Reading an antibody interface on ribosomal protein bL12c, one substitution at a time

The surface covered by this binder is a mixed one: a charged helical stretch, the loop that follows it, and a nearby strand that presents its backbone as well as its side chains. It belongs to the target, large ribosomal subunit protein bL12c, the chloroplast form of a ribosomal stalk protein. The binder is an antibody Fv, with a heavy chain (HC) and a light chain (LC). Every structure and every binding outcome in these notes was computed, not measured.

Target sequence: MSTKTNEILDILKSITLLEAAELVSQIEETFGVDASAPVGGGFMAAPGGAGTAAAEIVEEKTTFDVIIEDVASDKRVPVLKVVRNLTSLDLKEAKEAITSLPKVIQQGVSKDDAEASKKQLEDAGAKVKIS
Starting binder, HC then LC: VH: DVQLQESGPSLVKPSQTLSLTCSVTGDSVEDNQWSWIRKFPGNRLEYMGYVNLDGNPFYNPSLKSRISITRDTSKNQYYLDLNSVTTEDTATYYCANGRLSYWGQGTLVTVSA VL: DIVLTQSPATLSVTPGNSVSLSCRASQSVGEMLHWYQQKSHESPRLLIKYATKLESGIPSRFRGRGRGTRFRLSINSVETEDFGMYFCQQSSNRLLTFGGGTKLEIK

Predicted complex (target, then binder):
Amino acid sequence: MSTKTNEILDILKSITLLEAAELVSQIEETFGVDASAPVGGGFMAAPGGAGTAAAEIVEEKTTFDVIIEDVASDKRVPVLKVVRNLTSLDLKEAKEAITSLPKVIQQGVSKDDAEASKKQLEDAGAKVKIS
Amino acid sequence: DVQLQESGPSLVKPSQTLSLTCSVTGDSVEDNQWSWIRKFPGNRLEYMGYVNLDGNPFYNPSLKSRISITRDTSKNQYYLDLNSVTTEDTATYYCANGRLSYWGQGTLVTVSA
Amino acid sequence: DIVLTQSPATLSVTPGNSVSLSCRASQSVGEMLHWYQQKSHESPRLLIKYATKLESGIPSRFRGRGRGTRFRLSINSVETEDFGMYFCQQSSNRLLTFGGGTKLEIK
């Protein structure tokens, strides 16, 4: 166990439960991981690419994200209207979304809803990906 | 300054249609997305759906066979119709804007024989 | 549906102390999570929008944190007017959902 590991353990012994909860939240935010998940992120020797990528080999996907990848400059107004119709964004927020592409505009929707949103956005002139 | 106010009956019999009106001031109903939300006894909130800027609705799938959300731009109002109500539809009903930053005061609707 | 799980269900606190309320989403909602307060016989009041942004007119003792699936609402130095129900709500898709709420009550 490294000297740094021992120092971290000593600090952990002295913090309150509230401080520990905050630390877990900060770790999750900083590293982009879910600390409550049993998957050990690909830092263990076991996964060789397959482990981390294989952890994503799970059941059939039931929820989808709708991503606008590109909008031609002459199509921004019609795409903006569709974004406002598909989301709860106000005008300023919708404008910001379509100027910082690629942008996820819907998360966790059904396949049918994702395809319907994609069609509306594509009909308005956007390049759209469902993932 | 947007203001919303619900109106309609406070008592509805089972199997009937619950009909509510939201009157909007301080904004034009055609310029925003407008929502209905209800709060059941026991503090559970349920999003019911919206009418968008084009007048097209979205409905919570759990309600989709019973719900209609429409608007009247000349009266600056939008409406909730919920068909075939049961006692489980007893709730406080709220109208709100699309961002849910402005809410009406809420109206309690009781479904009872 | 995106399920939002709030904990604790009830939180008892002495005025002047600080509290933290938790909201967990069943899947990532990015930053599209909002916090509301509802006092008895009142409509919900938006406190925090987009996880961290204070709504106009809300006291700075309210603070939001989080992204993805884990979110917290902190109230620094709770005042007597802060007691009531607190709800999180997500807007990452068209079907908006709410958490089950946390009741903040006097200890």
């Amino acid at each position: 166990m490294s000297t740094k590991t021992n120092e971290i353990l000593d600090i952990l012994k002295s913090i309150t439960l509230l401080e520990a909860a905050e630390l877990v939240s900060q770790i999750e935010e900083t590293f982009g991981v879910d600390a409550s998940a049993p998957v050990g992120g690909g830092f263990m020797a076991a996964p060789g690419g397959a482990g981390t990528a294989a952890a994503e080999i799970v059941e059939e996907k039931t929820t989808f994200d709708v991503i606008i990848e590109d909008v031609a400059s002459d199509k921004r107004v019609p795409v903006l209207k569709v974004v406002r119709n598909l989301t709860s964004l106000d005008l300023k927020e919708a404008k910001e979304a379509i100027t910082s592409l690629p942008k996820v505009i819907q998360q966790g929707v059904s396949k049918d809803d994702a395809e319907a949103s994609k069609k509306q956005l594509e009909d308005a002139g956007a390049k759209v990906k469902i993932s | 300054d947007v203001q919303l106010q619900e109106s309609g009956p406070s008592l509805v019999k089972p199997s009937q249609t619950l009909s509510l009106t939201c009157s909007v001031t301080g904004d034009s109903v055609e310029d925003n997305q407008w929502s209905w939300i209800r709060k059941f006894p026991g503090n559970r909130l349920e999003y019911m759906g919206y009418v968008n800027l084009d007048g097209n609705p979205f409905y919570n799938p759990s309600l989709k066979s019973r719900i209609s959300i429409t608007r009247d731009t000349s009266k600056n109002q939008y409406y909730l119709d919920l068909n075939s109500v049961t006692t489980e539809d007893t709730a406080t009903y709220y109208c709100a804007n699309g961002r849910l930053s402005y809410w009406g005061q809420g109206t309690l609707v009781t479904v009872s024989a | 549906d995106i399920v939002l799980t709030q904990s604790p269900a009830t939180l008892s606190v002495t005025p002047g102390n600080s509290v933290s309320l938790s909201c967990r989403a069943s899947q990532s909602v990015g930053e599209m999570l909002h916090w509301y307060q509802q006092k008895s016989h009142e409509s919900p009041r938006l406190l925090i929008k987009y996880a961290t942004k204070l709504e106009s007119g809300i006291p700075s003792r309210f603070r939001g944190r989080g992204r993805g699936t884990r979110f917290r609402l902190s109230i620094n130095s709770v005042e007597t007017e802060d007691f009531g129900m607190y709800f999180c709500q997500q807007s990452s898709n068209r079907l908006l959902t709410f958490g089950g709420g946390t009741k903040l009550e006097i200890k």

Residues are numbered sequentially along each chain as shown, not by an antibody scheme. In the starting model, HC covered the helix and loop. HC D54 formed a salt bridge with target K81 and a hydrogen bond with target N85, HC L53 lay against target R84, HC Q33 bonded to the backbone of target T87, and HC R99 paired with target D90. LC worked mainly along the strand, where G30 and S92 both hydrogen-bonded to target Q107. LC Y50 reached target E93, and the framework residue LC R70 paired with the more distant target E28. Each step below made one substitution in the template, meaning the best design so far.

1. Step 1 tested HC D54Y, in CDR-H2. The D54Y variant showed poorer predicted binding, so the template was kept. D54 had held target K81 through a salt bridge and target N85 through a hydrogen bond. The model gave no reliable placement for Y54, so its new contacts cannot be read. A likely reason for the loss is that tyrosine, being uncharged, could not replace the salt bridge to the lysine.

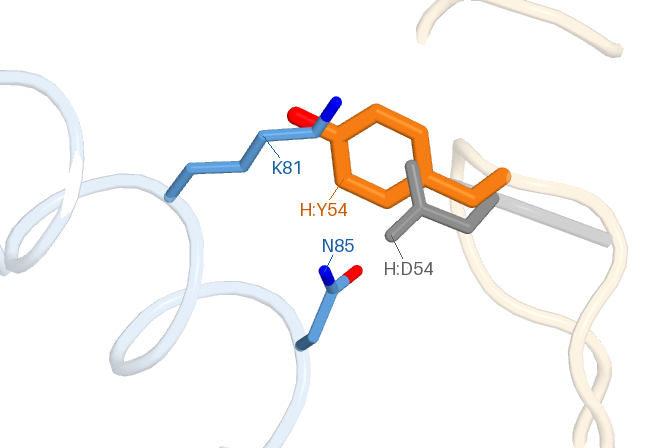
HC D54Y laid onto the earlier design's pose, near target K81 and N85, with the old side chain gray, the new one orange and the target's residues blue. Here and below, any dashes link polar atoms that lie close in one sampled model; a bond that most other predictions lack is treated as absent in the text.

2. Step 2 tested LC M32Q, in CDR-L1. Within the binder, the M32Q change was predicted to leave affinity for the target about the same, and the template did not change. M32 had made no lasting contact with the target, and the position of Q32 was uncertain. Exchanging a nonpolar side chain for a polar one probably mattered little because the original was contributing little at the interface.

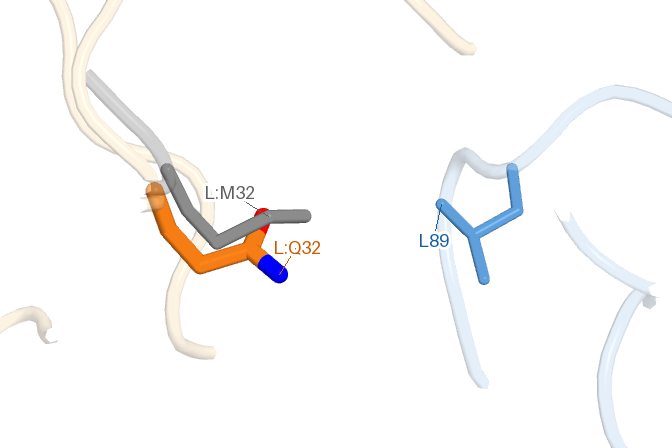
LC M32Q, shown with target L89.

3. Step 3 tested LC S92Q, in CDR-L3. Computed for S92Q: weaker binding to the target, and the template stayed as it was. S92 had met target Q107 twice, once backbone to backbone and once from its side chain to the target's backbone. Q92 could not be placed with confidence. Glutamine can also form hydrogen bonds, so polarity alone does not account for the result; its greater size may have been hard to fit so close to the strand.

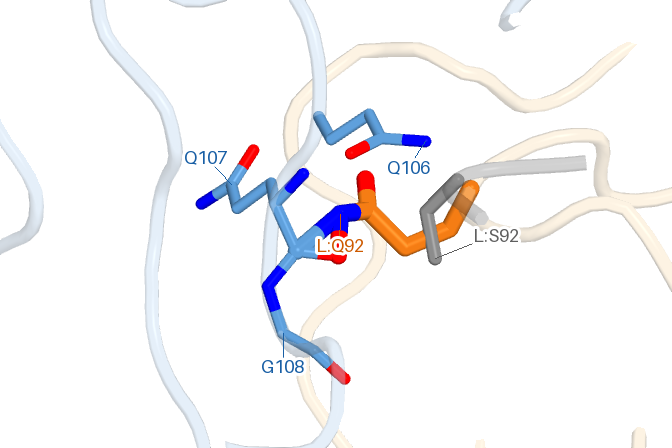
LC S92Q, shown with target Q106, Q107 and G108.

4. Step 4 tested LC S92A, at the same CDR-L3 position. S92A against the target: favorable, by prediction, and the substitution was carried forward into the template. The side-chain hydrogen bond to the backbone of target Q107 was gone, since alanine has no hydroxyl. The backbone-to-backbone bond to Q107 remained, and the alanine side chain now rested against that same residue. A small nonpolar group appears to suit this close contact, which also agrees with the poorer result for the larger glutamine.

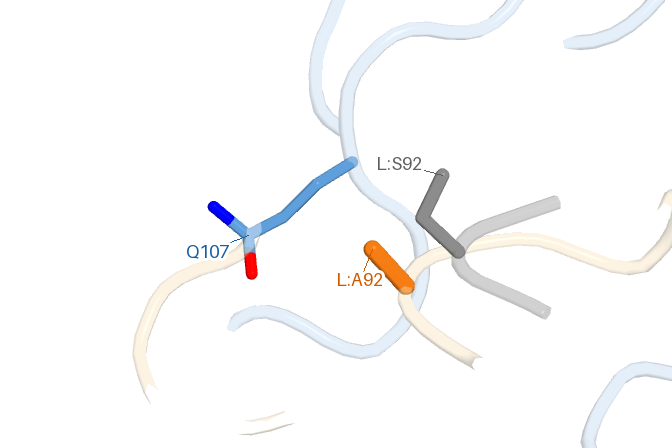
LC S92A, shown with target Q107.

5. Step 5 tested HC R99L, in CDR-H3. Binding with R99L was predicted to worsen greatly, and the template was retained. In the current template, R99 formed salt bridges with two acidic target residues, D90 and E93, and also lay against D90. No dependable pose emerged for L99. The probable reason is electrostatic: leucine has no positive charge to offer either acid.

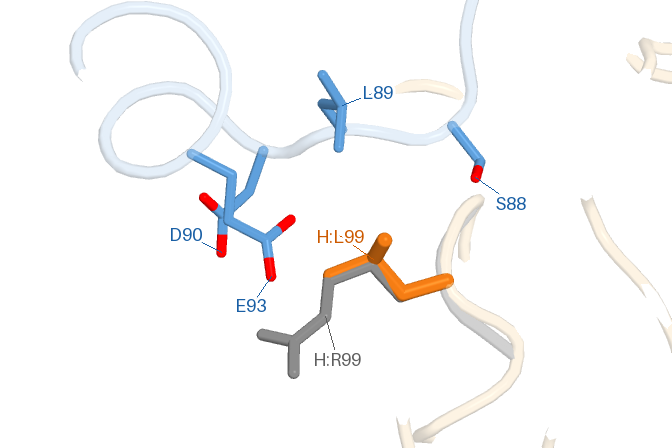
HC R99L laid onto the earlier design's pose, near target S88, L89, D90 and E93.

6. Step 6 tested HC D54E, returning to CDR-H2. Grafting D54E onto the template was predicted to loosen its grip on the target severely, so D54 stayed. As before, D54 paired with target K81 and hydrogen-bonded to target N85, while the modelled position of E54 was unreliable. Glutamate keeps the negative charge, so lost charge cannot be the explanation here. Its longer side chain may simply fit this spot badly, which would mean that the position depends on size as well as charge.

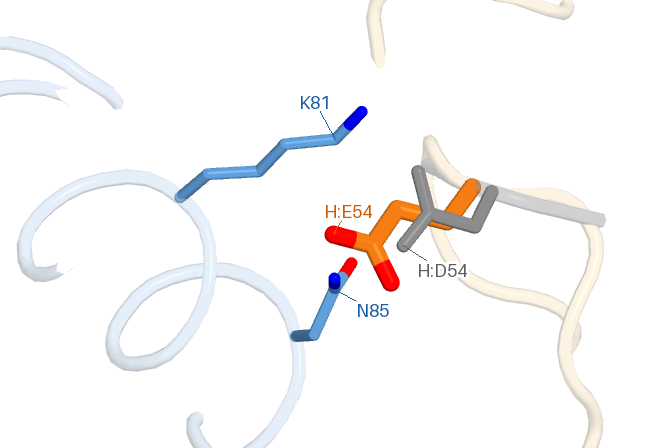
HC D54E laid onto the earlier design's pose, near target K81 and N85.

7. Step 7 tested LC N93Y, in CDR-L3. The N93Y variant showed much poorer predicted binding, and the template was unchanged. N93 used its side chain to hydrogen-bond with the backbone of target Q107 and also touched target V109. Where Y93 would settle was unclear. Tyrosine is far bulkier than asparagine, and that bulk may have been incompatible with the close approach to the strand.

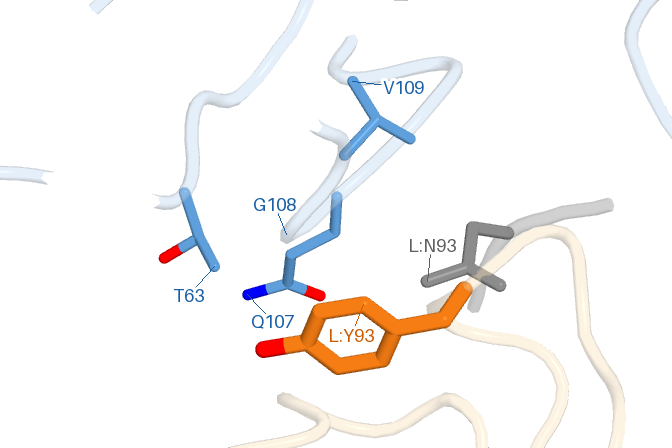
LC N93Y, shown with target T63, Q107, G108 and V109.

8. Step 8 tested HC G98H, in CDR-H3. Within the binder, the G98H change was predicted to increase affinity for the target by a large margin, and H98 joined S92A in the template. G98 had made only slight contact with target S88. H98 lay against S88 and hydrogen-bonded to the backbone of target T87. The surroundings shifted too: HC Q33 gained a bond to the backbone of target R84 and HC L53 reached target K81, while HC N52 lost its bond to target N85 and HC R99 let go of target D90. The gain plausibly came from giving a bare glycine position a polar, aromatic side chain, though the neighbors' changes may have contributed.

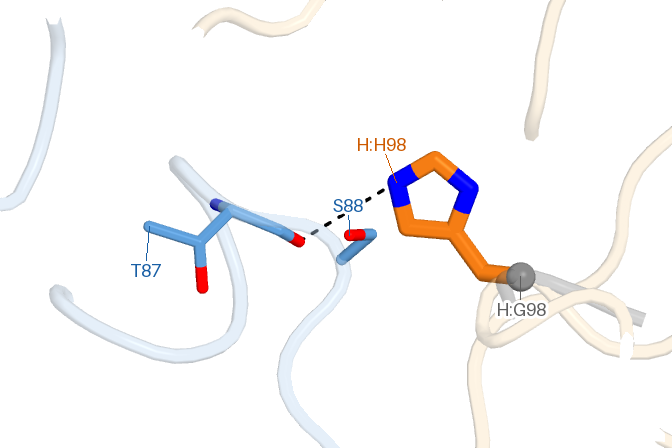
HC G98H, shown with target T87 and S88.

9. Step 9 tested LC R94W, in CDR-L3. Computed for R94W: far weaker binding to the target, and R94 was kept. R94 had lain along target L86, while the placement of W94 was not trustworthy. Tryptophan is strongly hydrophobic, so a lack of greasy surface is not the likely problem; its broad, rigid ring system may not have fitted where the flexible arginine did.

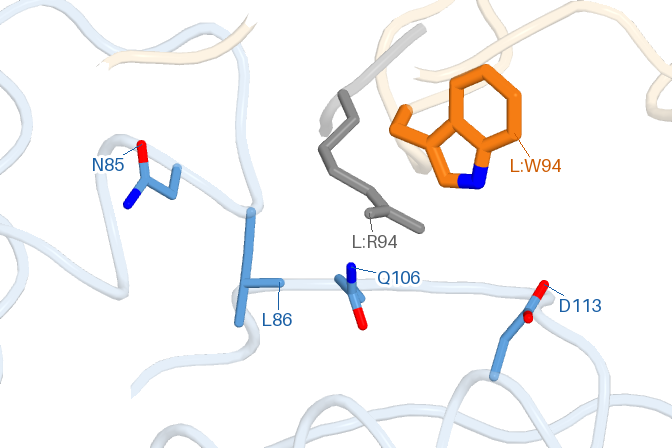
LC R94W, shown with target N85, L86, Q106 and D113.

10. Step 10 tested HC D54N, again in CDR-H2. D54N against the target: strongly unfavorable, by prediction, and the template held. This time the replacement's contact could be read. N54 still hydrogen-bonded to target K81, but the salt bridge was gone, and so was the bond to target N85. Asparagine is close to aspartate in size but neutral, so the missing charge is the probable cause.

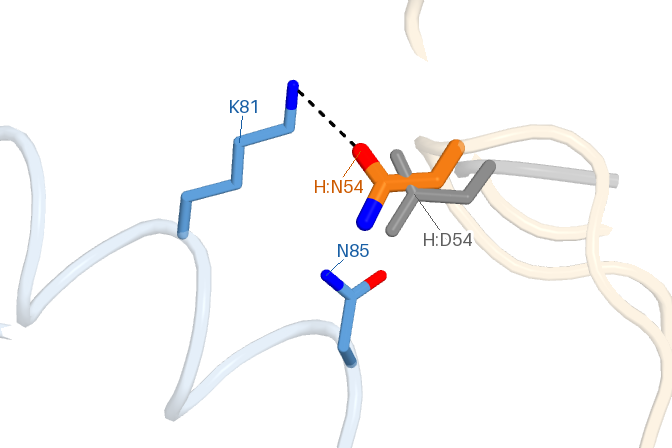
HC D54N, shown with target K81 and N85.

11. Step 11 tested HC R99W, in CDR-H3. Binding with R99W was predicted to worsen greatly, leaving the template in place. Since H98 had entered, R99 had been paired with target E93 alone. W99 had no well-defined position. Like leucine before it, tryptophan carries no positive charge, and that shared lack is the simplest explanation for both losses.

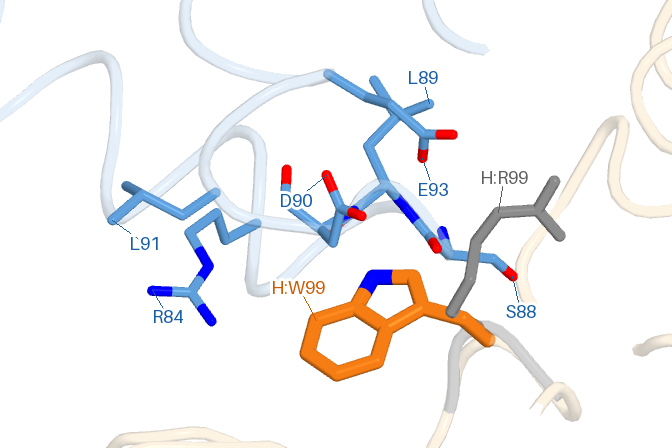
HC R99W, shown with target R84, S88, L89, D90, L91 and E93.

12. Step 12 tested LC G30L, in CDR-L1. Grafting G30L onto the template was predicted to improve its grip on the target, and L30 was carried forward alongside S92A and H98. G30 had by then made only marginal contact with target Q107. L30 covered both Q107 and target V104, and the neighboring LC E31 gained a salt bridge with target K103. Leucine probably helped by adding nonpolar surface beside the valine; how much the new salt bridge added cannot be separated out.

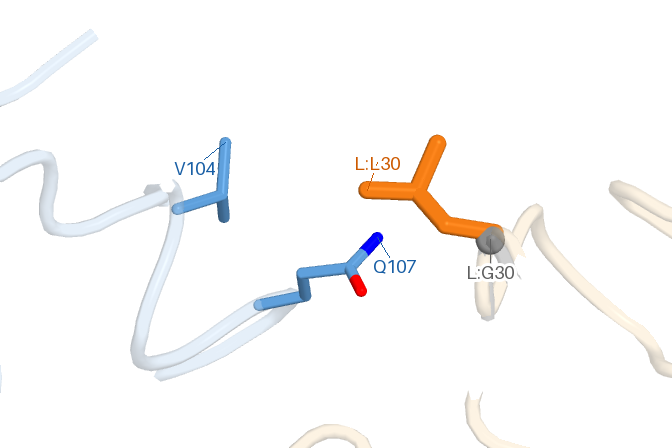
LC G30L, with the old binder laid onto the new pose, near target V104 and Q107.

13. Step 13 tested LC R94A, in CDR-L3. The R94A variant showed much poorer predicted binding, so R94 remained. The contact between R94 and target L86 disappeared, and A94 put nothing lasting in its place. LC L30 did gain a backbone hydrogen bond to target Q107, but this evidently did not compensate. Alanine is probably too short to cover the leucine as arginine did.

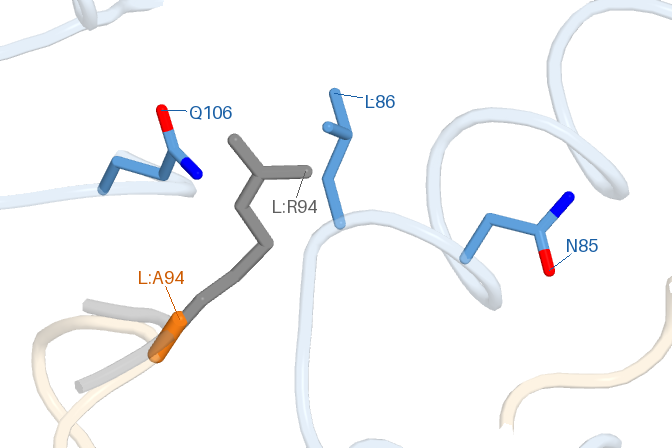
LC R94A, shown with target N85, L86 and Q106.

14. Step 14 tested LC V29I, in CDR-L1. Within the binder, the V29I change was predicted to leave affinity for the target about the same, and V29 was kept. Both V29 and I29 met target Q107 only in passing. The two side chains are similar in size and nonpolar character, so a neutral result is unsurprising.

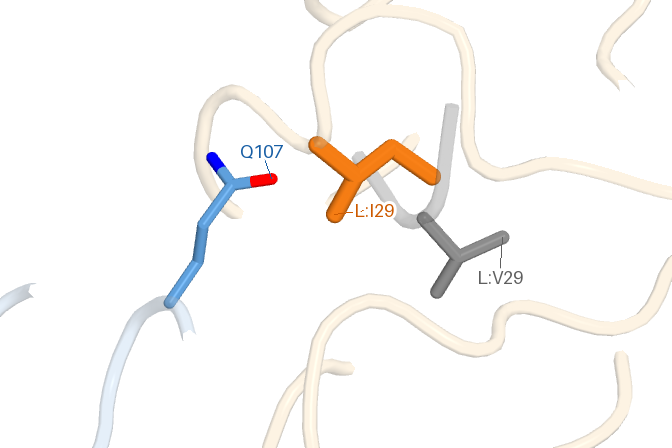
LC V29I, shown with target Q107.

The best design overall was therefore the template from step 12, carrying HC G98H and LC G30L/S92A. It was predicted to bind far better than the starting design, and its interface was modelled with confidence.

Final binder, HC then LC: VH: DVQLQESGPSLVKPSQTLSLTCSVTGDSVEDNQWSWIRKFPGNRLEYMGYVNLDGNPFYNPSLKSRISITRDTSKNQYYLDLNSVTTEDTATYYCANHRLSYWGQGTLVTVSA VL: DIVLTQSPATLSVTPGNSVSLSCRASQSVLEMLHWYQQKSHESPRLLIKYATKLESGIPSRFRGRGRGTRFRLSINSVETEDFGMYFCQQSANRLLTFGGGTKLEIK

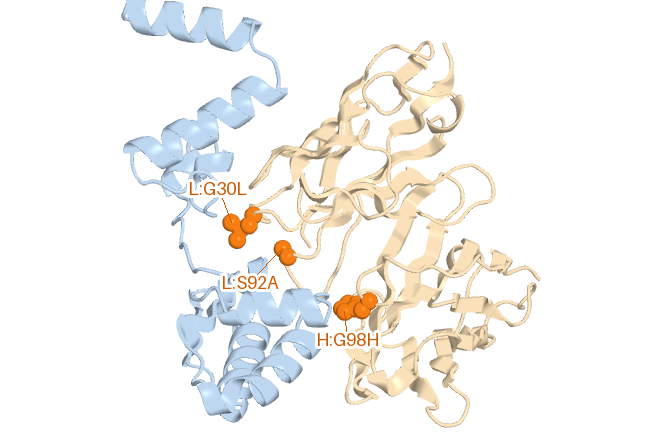
The whole final complex, with the target pale blue, the binder pale orange, and the side chains that differ from the start shown as orange spheres.

What does this target want from a binder? On the helix, the predictions favor aspartate at HC 54, facing target K81 and N85. Neutral tyrosine and asparagine were both predicted to bind less well, and so was the longer glutamate, so both charge and length seem to matter. At HC 99 they favor a positive arginine facing target E93; uncharged leucine and tryptophan are best avoided. At HC 98, histidine is favored over glycine for its contacts with target T87 and S88, although no other side chain was tried there.

Along the strand, the predictions favor a small alanine at LC 92, asparagine rather than bulky tyrosine at LC 93, and nonpolar leucine at LC 30 beside target V104 and Q107. LC 94 should keep its arginine over target L86, since both a large aromatic and a very short side chain were predicted to do badly. LC 29 and LC 32 look less sensitive, at least to the single change tried at each. The general lesson is to match charge on the helix, stay compact where the binder meets the strand's backbone, and add side chains where glycine leaves the target's surface uncovered.